The surface this binder covers is built from helices, strands and connecting loops on a transcription initiation protein from Actinomycetes, shown here as a sequence that may be a single domain. The binder is an antibody Fv, numbered sequentially along each chain.

Target: MPSYVALIYTPDVDWSAPEYAGEMAEYGAFGEAAASVIRGGAALYHTPTATTVRVTGGKGGDVVLSDGPYAETKEALTGFYLLECTDLDEAIRVAAMIPGAWSGAVEVRPALPMTAPPESATAAEAPAHSSDARPTSVTT

Starting design: VH: EVQLQQPGPVLVKPGPSVKISCKASGFDFLNDFIHWVKQSHGKSLEWIGLVFPLFGLAYYNQQFKGKATLTVDTSSSTAYMDLNSLTSEDSAVYYCTRSGFMGGSGMVWGTGTTVTVSS VL: QIVLTQSPALMAASPGEKVTITCSVSSSLSYPSVHWYQQKSETSPKPWIYGTSNLASGVPVRFSGSGSGTSYSLTISSMEAEDAATYYCQQVYKAEWTFGGGTKLEIK

The two are predicted to dock like this:
């Protein structure tokens, strides 16, 4: 079954603040409604808690740390879900249930099948072209 | 084996308060919501509210604001509901139940606590 | 205010009969998400059907859920004595849980 990542972008919020208790609870409601397809995820602390790591000068070069997120944006990455869905249409329907879809936006991307190689991990899960969706190319 | 353990039946008088525990085991208490639900005899289920243990935040059904107080003790993985100003209308079975951001452990209901407020 | 109306409030079914219990919600969501619980006398409610159509762990395949918009149902393809219980539907709207009034299903 194909995997998708739902990347949640919203205004940068401190989820520990009392005024967000209701919206936090809506993520709980989503989690129960979509439990059959959710395989993982995380809610993130707001961007002032972030540390950006770079290595300058190529492999083995100097580690440079900076406070804050990689990019300063009006809508920041605030969480994500890993979904297993039959196709992209299902992944989009599930993503529309995520509170971040109406308080911000949710980016749905197909995940490459690169998980868990140590046990029984084989090419048996190769993506079937019989599904309607092709993986979206990364822009570069 | 996810479990939510609640105390057995309690008999109380009108006026004071009662505090009901809900002890979690077998899952990550911090990352899940603990909900409280009231079931009056012969009636449907009423949602009281929830608490999110990681931040100690509570969110209430408007009908139960001022009646119920939801708290957690993270060191013991225990949620609490305090009912104040008891009347006969508070006589019910009270359940705790969990839900999560991922739903991965499924919804689990506590054993229920019958509160009887004697006339 | 959200209201869930279950129908019928009380019914009986003979072994082998098809049973359908309905739940009408006063406000539809953009996504159909109604949950069902089974409760037997003197016990906690058990999750039965979640996300409208997904069976909870251990639920017999003779149960199914369906619906969209404002109309949802729980169906038992062939009634068995152990299915006698009260069934509740639930909707979550703006993080608040609302339950239906229940349908008491008896065997006969």
């Amino acid at each position: 079954m194909p995997s998708y990542v739902a990347l949640i972008y919203t205004p940068d919020v401190d989820w520990s603040a009392p005024e967000y208790a209701g919206e936090m609870a809506e993520y709980g409601a989503f989690g129960e409604a979509a439990a059959s397809v959710i395989r993982g995820g995380a809610a993130l602390y707001h961007t002032p808690t972030a540390t950006t790591v770079r290595v300058t000068g190529g492999k083995g070069g100097d580690v440079v740390l900076s406070d804050g997120p990689y990019a300063e944006t009006k809508e920041a990455l605030t969480g994500f879900y890993l979904l297993e869905c039959t196709d992209l249409d299902e992944a989009i329907r599930v993503a529309a249930m995520i509170p971040g879809a109406w308080s911000g936006a949710v980016e749905v991307r197909p995940a490459l099948p690169m998980t868990a190689p140590p046990e029984s991990a084989t090419a048996a899960e190769a993506p079937a072209h019989s599904s309607d969706a092709r993986p979206t190319s990364v822009t570069t | 084996e996810v479990q939510l353990q609640q105390p057995g039946p309690v008999l109380v008088k009108p006026g004071p308060s009662v505090k009901i525990s809900c002890k979690a085991s077998g899952f990550d208490f911090l990352n899940d919501f603990i909900h409280w639900v009231k079931q009056s005899h012969g009636k449907s289920l009423e949602w009281i509210g929830l608490v999110f243990p990681l931040f100690g935040l509570a969110y209430y059904n408007q009908q139960f604001k001022g009646k119920a107080t939801l708290t957690v003790d993270t060191s013991s993985s225990t949620a609490y509901m305090d009912l104040n100003s008891l009347t006969s209308e508070d006589s019910a079975v009270y359940y705790c139940t969990r839900s999560g951001f991922m739903g991965g452990s499924g919804m689990v209901w506590g054993t229920g606590t019958t509160v009887t407020v004697s006339s | 205010q959200i209201v869930l109306t279950q129908s019928p409030a009380l019914m009986a079914a003979s072994p082998g009969e098809k049973v359908t219990i309905t739940c009408s919600v006063s406000s539809s969501l953009s996504y159909p998400s109604v949950h069902w619980y089974q409760q037997k006398s003197e016990t906690s409610p058990k999750p039965w059907i979640y996300g409208t159509s997904n069976l909870a762990s251990g639920v017999p395949v003779r149960f199914s859920g369906s619906g969209s918009g404002t109309s949802y149902s729980l169906t038992i393809s062939s009634m068995e004595a152990e299915d006698a219980a009260t069934y509740y539907c639930q909707q979550v709207y703006k993080a608040e849980w609302t339950f239906g009034g229940g349908t008491k299903l008896e065997i006969k």

Binder residues are labelled heavy or light, and unlabelled residues belong to the target. Each candidate is made from the best design so far, called the parent. All structures and effects come from computation, not experiment.

## Candidate 1

Heavy Met102Ile, light Ser33Gly and light Tyr50Arg are together predicted to disfavor binding. Heavy Met102 lies against Ile38, Gly40, Gly41 and Tyr81, whereas the shorter, branched isoleucine meets only Gly41 and Ala42. Light Arg50 gives up the tyrosine's contact with Ala35 and Ser36 and merely grazes Glu32, while light Gly33 loses a faint touch on Ala33. Poorer coverage plausibly explains the result, and the parent stays.

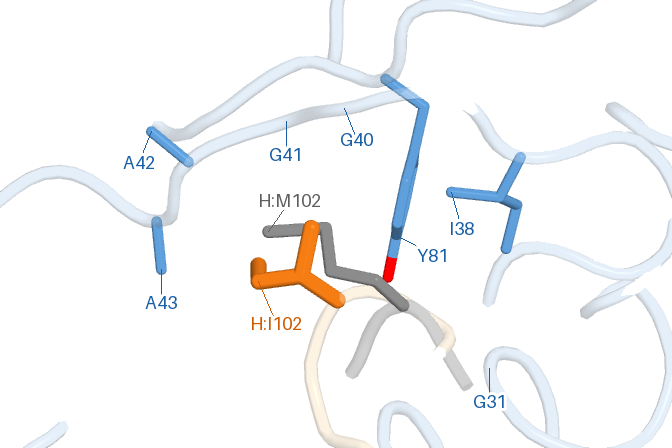
Heavy Met102Ile near Ile38, Gly41 and Tyr81, with the old side chain gray, the new one orange and target residues blue. Only one of the repeated predictions is pictured each time, with dashes for its possible hydrogen bonds; the discussion ignores those that don't recur across predictions.

## Candidate 2

With heavy Phe33Met, Leu57Ile and Tyr59Lys, the variant is expected to associate far less readily than the parent. In the parent, heavy Phe33 covers Met24, Ala25 and Gly28, heavy Leu57 meets Ser16, Pro18 and Ala21, and heavy Tyr59 rests on Gly22. Small helix residues leave a flat face that suits rings, so removing both rings may be costly. The variant cannot be placed reliably, however, leaving this an inference.

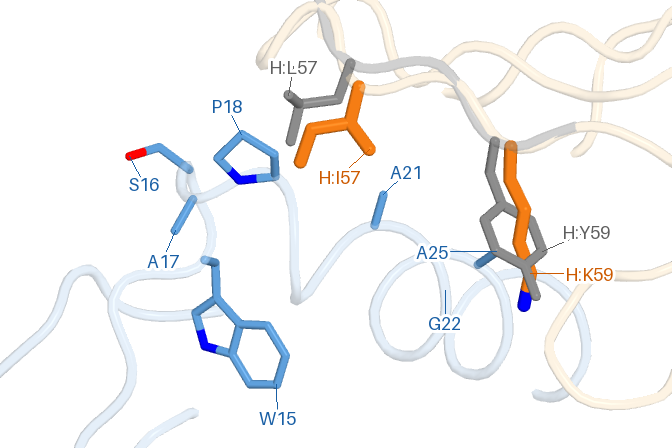
Heavy Leu57Ile and Tyr59Lys, laid onto the parent's pose, near Pro18, Ala21 and Gly22.

## Candidate 3

Where heavy Leu57Gln, heavy Gly103Ile and light Tyr31Phe are made, predicted affinity drops steeply. Glutamine puts a polar amide where leucine meets Pro18 and Ala21. Isoleucine adds bulk to a heavy loop position skimming Gly31, Glu32 and Ala35, and light Tyr31, beside Met97 and Trp102, loses its hydroxyl. No dependable complex emerges to show which change matters.

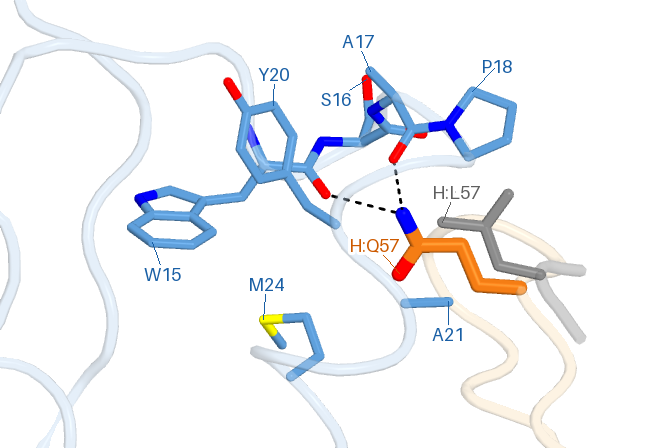
Heavy Leu57Gln near Ser16, Pro18 and Ala21.

## Candidate 4

Heavy Leu54Tyr, heavy Phe101Asn and light Tyr50Leu strongly disfavor binding in the model. In the parent, heavy Leu54 only brushes Tyr45, but heavy Phe101 contacts Met24 and Tyr27 and hydrogen bonds through its backbone to Tyr81. Its ring goes, along with the light chain ring over Ala35 and Ser36. The combined loss may be too much, though the variant's position is too uncertain to tell.

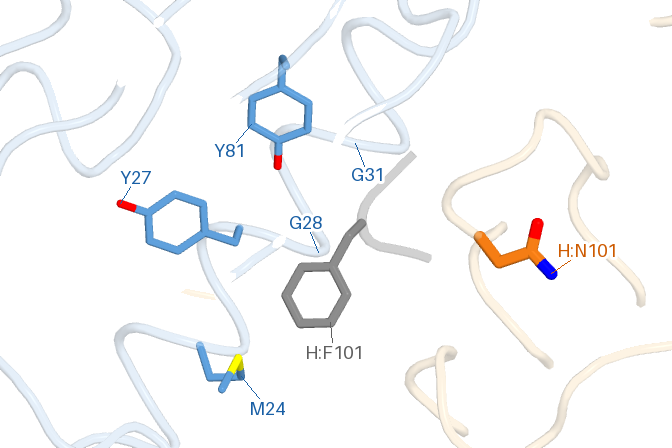
Heavy Phe101Asn, laid onto the parent's pose, near Met24, Tyr27 and Tyr81.

## Candidate 5

The variant carrying heavy Leu57Trp, heavy Met102Tyr and light Tyr50Gly is predicted to associate less readily than the parent. Heavy Trp57 keeps Ala21 and reaches Met24 but leaves Ser16 and Pro18, and heavy Phe52 loses Met24. Heavy Tyr102 meets only Gly41 and Ala42, and light Gly50 makes no lasting contact. The larger side chains seem to relocate contacts without improving the fit.

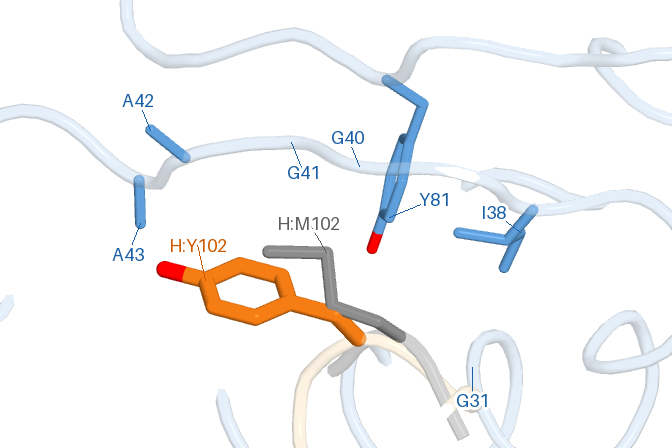
Heavy Met102Tyr near Ile38, Gly41, Ala42 and Tyr81.

## Candidate 6

Where heavy Phe55Arg, Met102Leu and Gly103Trp are made, computed affinity falls sharply. Arginine brings charge to a position that lies against Trp15, Ser16 and Tyr45, leucine branches where methionine reaches Ile38 and Tyr81, and tryptophan adds a large ring beside the helix. Any of these could disturb the fit, and the model offers no trustworthy arrangement to separate them.

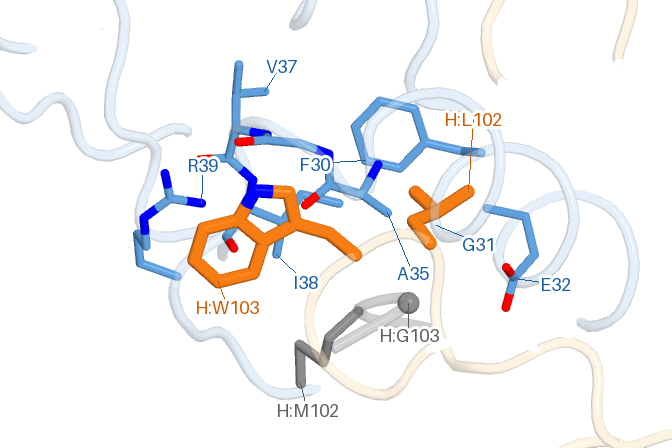
Heavy Met102Leu and Gly103Trp, laid onto the parent's pose, near Glu32, Ala35 and Ile38.

## Candidate 7

Heavy Phe55Trp and Gly100Asn, with light Tyr50His and Gly51Ala, are predicted to disfavor binding. Heavy Trp55 keeps Trp15, Ser16 and Tyr45 and adds Met24, while heavy Asn100 and light Ala51 stay marginal. The clearest loss is at light His50, whose smaller ring only skims Glu32 and Ala35 instead of covering Ala35 and Ser36. That may outweigh whatever the tryptophan adds.

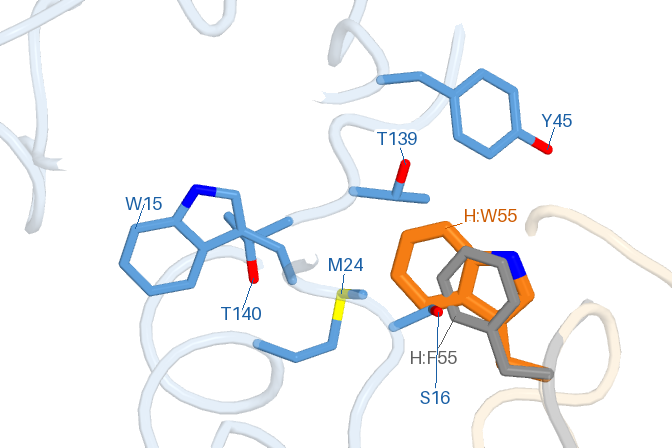
Heavy Phe55Trp near Trp15, Ser16, Met24 and Tyr45.

## Candidate 8

With heavy Phe52Ala, Ser99Tyr and Gly103Tyr, plus light Ala95Leu, the variant is expected to associate much less readily than the parent. Heavy Phe52 loses the ring that touches Met24. The other edits enlarge small residues close to the helix: heavy Ser99 at Glu32, heavy Gly103 near Ala35, and light Ala95 at Ala25 and Glu26. Crowding is plausible, but no reliable structure confirms it.

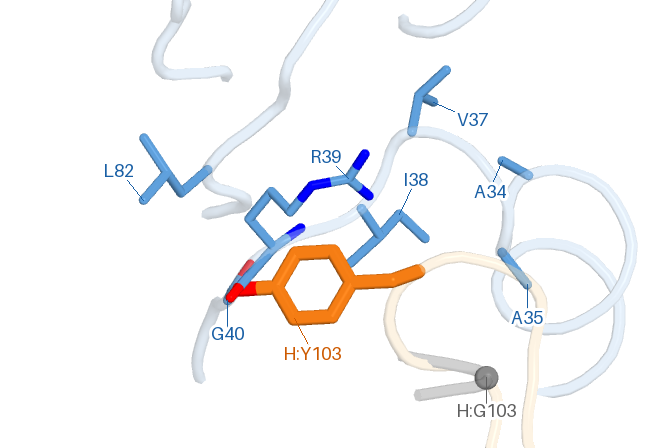
Heavy Gly103Tyr, laid onto the parent's pose, near Ala35, Val37 and Ile38.

## Candidate 9

Where heavy Phe101Thr, light Asn54Val and light Lys94Arg are made, predicted affinity is roughly preserved. Heavy Thr101 gives up Met24 and Tyr27 and only brushes Tyr81, while heavy Met102 trades Ile38 and Gly40 for Ala42. Light Val54 stays marginal at Ser36, but light Arg94 forms a salt bridge with Glu26, light Leu29 meets Met97, and light Ser30 hydrogen bonds to the backbone of Arg93.

Gains and losses appear to cancel, so the ring of heavy Phe101 is dispensable in this combination. The parent is still the starting design.

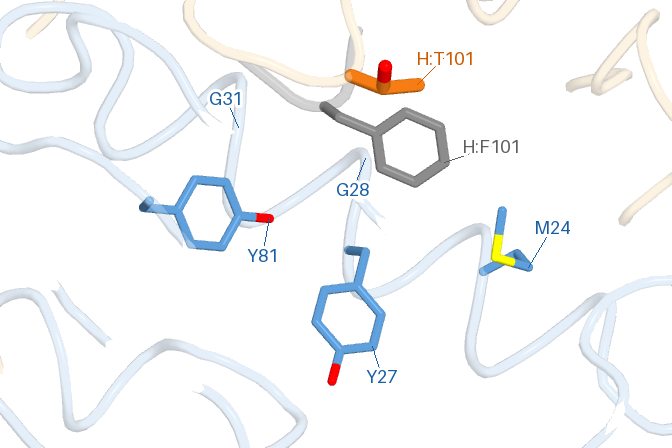
Heavy Phe101Thr near Met24, Tyr27 and Tyr81.

## Candidate 10

Heavy Gly103Ile, light Pro32Gly and light Trp97Arg are together predicted to favor binding. Light Trp97 has no stable target contact, whereas arginine lies along Ala29 and forms a salt bridge with Glu32, supplying a countercharge to an acid within the interface. Light Val92 leaves Ala29.

Light Gly32 barely reaches Ala33, yet neighboring light Tyr31 gains Glu90 and Val94, with a hydrogen bond to Glu90. Replacing proline may free the loop to settle there. Heavy Ile103 only grazes Ala35; it also appears in candidate 3, so its company evidently matters. No edit is isolated, and all three pass into the new parent.

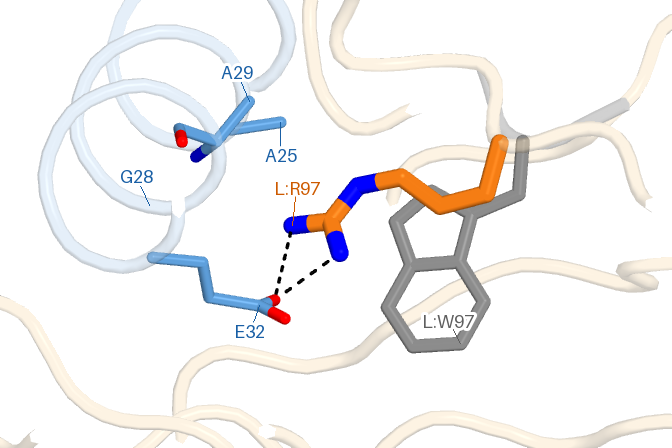
Light Trp97Arg near Ala29 and Glu32.

## Candidate 11

The variant with heavy Phe101Trp, Met102Asp and Met107Tyr, plus light Val92Lys, is predicted to associate far less readily than the parent. All three heavy positions lose their hold, which in the parent spans Met24, Tyr27, Glu32 and the patch from Ile38 to Tyr81. Aspartate is probably ill suited to that largely nonpolar patch. Light Lys92 loses Ala33 and gains a salt bridge with Glu32, which does not compensate.

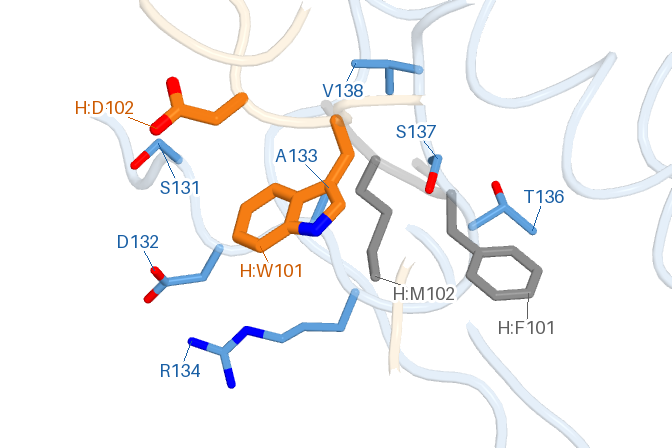
Heavy Phe101Trp and Met102Asp, with the parent laid onto the new pose, near Asp132, Arg134 and Thr136.

## Candidate 12

Where heavy Leu54Trp and Phe55Tyr join light Ser33Gln and Arg97Asp, computed affinity slips. Light Asp97 loses Ala29 and the salt bridge, and its charge would be expected to repel Glu32. Heavy Tyr55 keeps Ser16 and Met24 but leaves Trp15 and Tyr45, while heavy Trp54 still only brushes Tyr45. Light Gln33 gains Met97, and the heavy loop adds backbone hydrogen bonds to Glu32 and Tyr81, but these do not suffice. The result is consistent with a useful role for light Arg97.

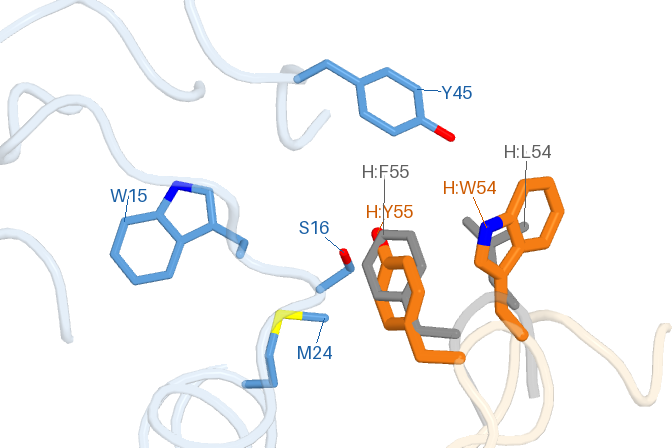
Heavy Phe55Tyr and Leu54Trp near Trp15, Met24 and Tyr45.

## Candidate 13

Heavy Ser105Gly with light Leu29Val, Ser30Asp and His35Ile favors binding in the model. Light Asp30 rests on Met97, which the serine only grazes. Light Tyr31 shifts from Met97 to Arg93, and light Tyr93 picks up Met97. Heavy position 105 and light position 29 have no steady contact before or after.

Light Ile35 gives up the histidine's hydrogen bond to Glu32, and heavy Ser99 loses its own. Better seating around Arg93 and Met97 may outweigh this, though the contacts do not fully explain the gain. All four edits carry forward into the new parent.

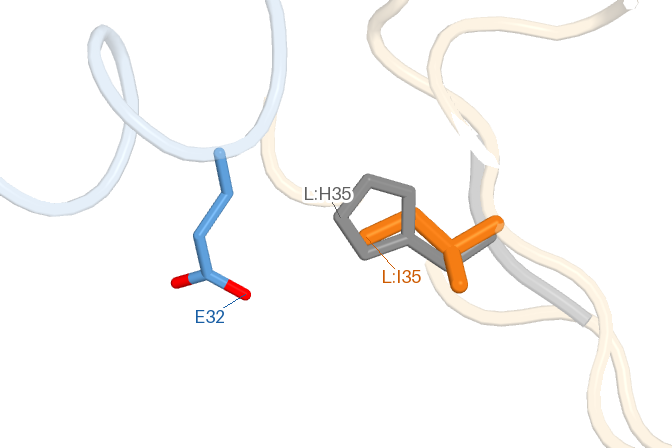
Light His35Ile beside Glu32.

## Candidate 14

With heavy Tyr59His, heavy Ser99Ile and light Gly51Leu, the variant is expected to associate far less readily than the parent. Heavy His59 keeps Gly22 and Ala25, and heavy Ile99 adds Gly31 to Glu32. Light Leu51 goes from grazing Ala33 to contacting Ala33, Ala34, Val37 and Met97, with a backbone hydrogen bond to Ala33.

Meanwhile heavy Met102 gains a backbone hydrogen bond to Gly41 but loses Tyr81, and light Tyr31 loses Ala34 and its bond to Glu90. The added bulk may displace established contacts, although the size of the drop is not obvious from them.

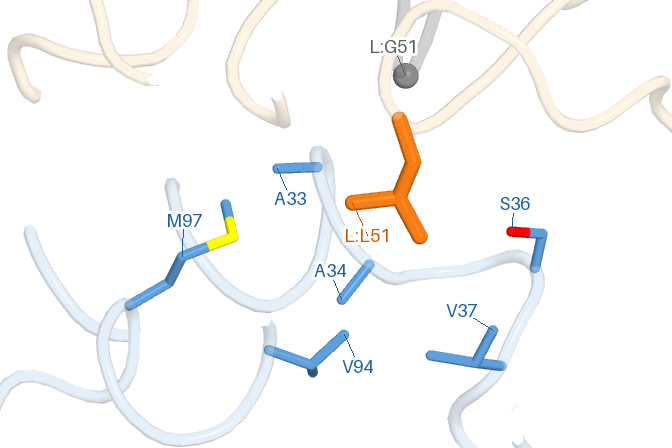
Light Gly51Leu near Ala33, Ala34, Val37 and Met97.

## Candidate 15

Where heavy Leu57Val, light Tyr31Lys and light Val92Thr are made, predicted affinity declines. The shorter heavy Val57 keeps Ala21 but misses Ser16 and Pro18. Light Lys31 loses the tyrosine's entire hold on Ala34, Glu90, Arg93 and Val94, suggesting that charge cannot replace the ring and hydroxyl. Light Thr92 keeps Glu32 but leaves Ala33, light Tyr50 loses Ala35, and light Tyr93 loses Met97. The parent stays.

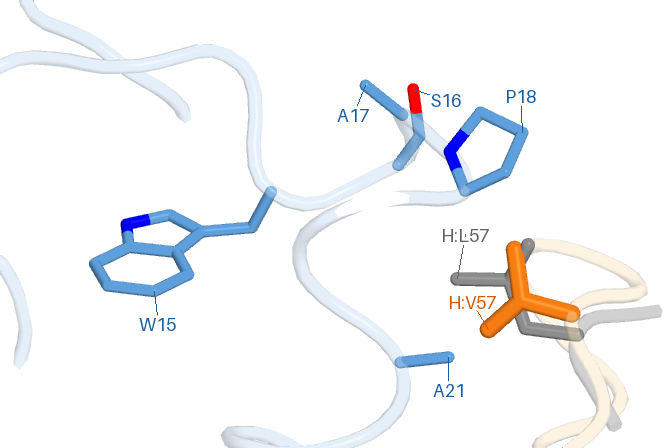
Heavy Leu57Val near Ser16, Pro18 and Ala21.

## The resulting design

Candidate 13 is the best overall, with a confidently modelled interface and far better predicted binding than the start. It carries heavy Gly103Ile and Ser105Gly, and light Leu29Val, Ser30Asp, Pro32Gly, His35Ile and Trp97Arg.

Final design: VH: EVQLQQPGPVLVKPGPSVKISCKASGFDFLNDFIHWVKQSHGKSLEWIGLVFPLFGLAYYNQQFKGKATLTVDTSSSTAYMDLNSLTSEDSAVYYCTRSGFMIGGGMVWGTGTTVTVSS VL: QIVLTQSPALMAASPGEKVTITCSVSSSVDYGSVIWYQQKSETSPKPWIYGTSNLASGVPVRFSGSGSGTSYSLTISSMEAEDAATYYCQQVYKAERTFGGGTKLEIK

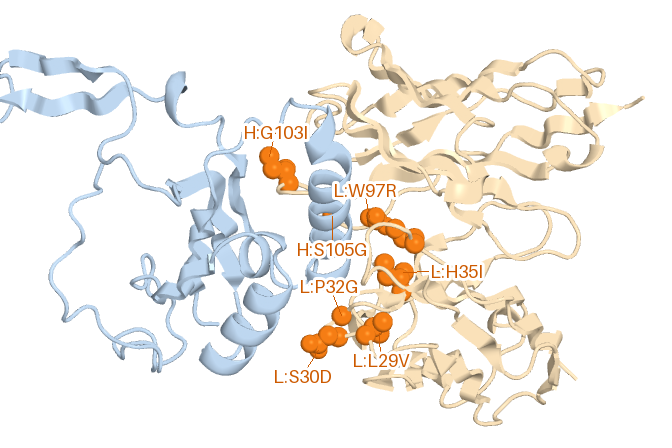
The whole final complex, with the target pale blue, the binder pale orange and side chains that differ from the start as orange spheres.

## What the target wants

The predictions favor nonpolar coverage by the heavy chain: Phe33, Phe52 and Tyr59 along the helix face from Gly22 to Gly28, Phe55 against Trp15 and Tyr45, Leu57 at Pro18 and Ala21, and flexible Met102 between Gly41 and Tyr81. Heavy Phe101 covers Tyr27 but seems more negotiable.

On the light chain, they favor Arg97 opposite Glu32, Tyr31 lying on Val94 and hydrogen bonding to Glu90, and Tyr50 over Ala35 and Ser36, with Asp30 and Tyr93 against Met97.

Because edits come in groups, each preference is an inference. The predictions argue against acids at light 97 or heavy 102, bulk at heavy 99, and replacing heavy Leu57, light Tyr31 or light Tyr50. They also warn against gaining new contacts at the expense of those already holding the interface.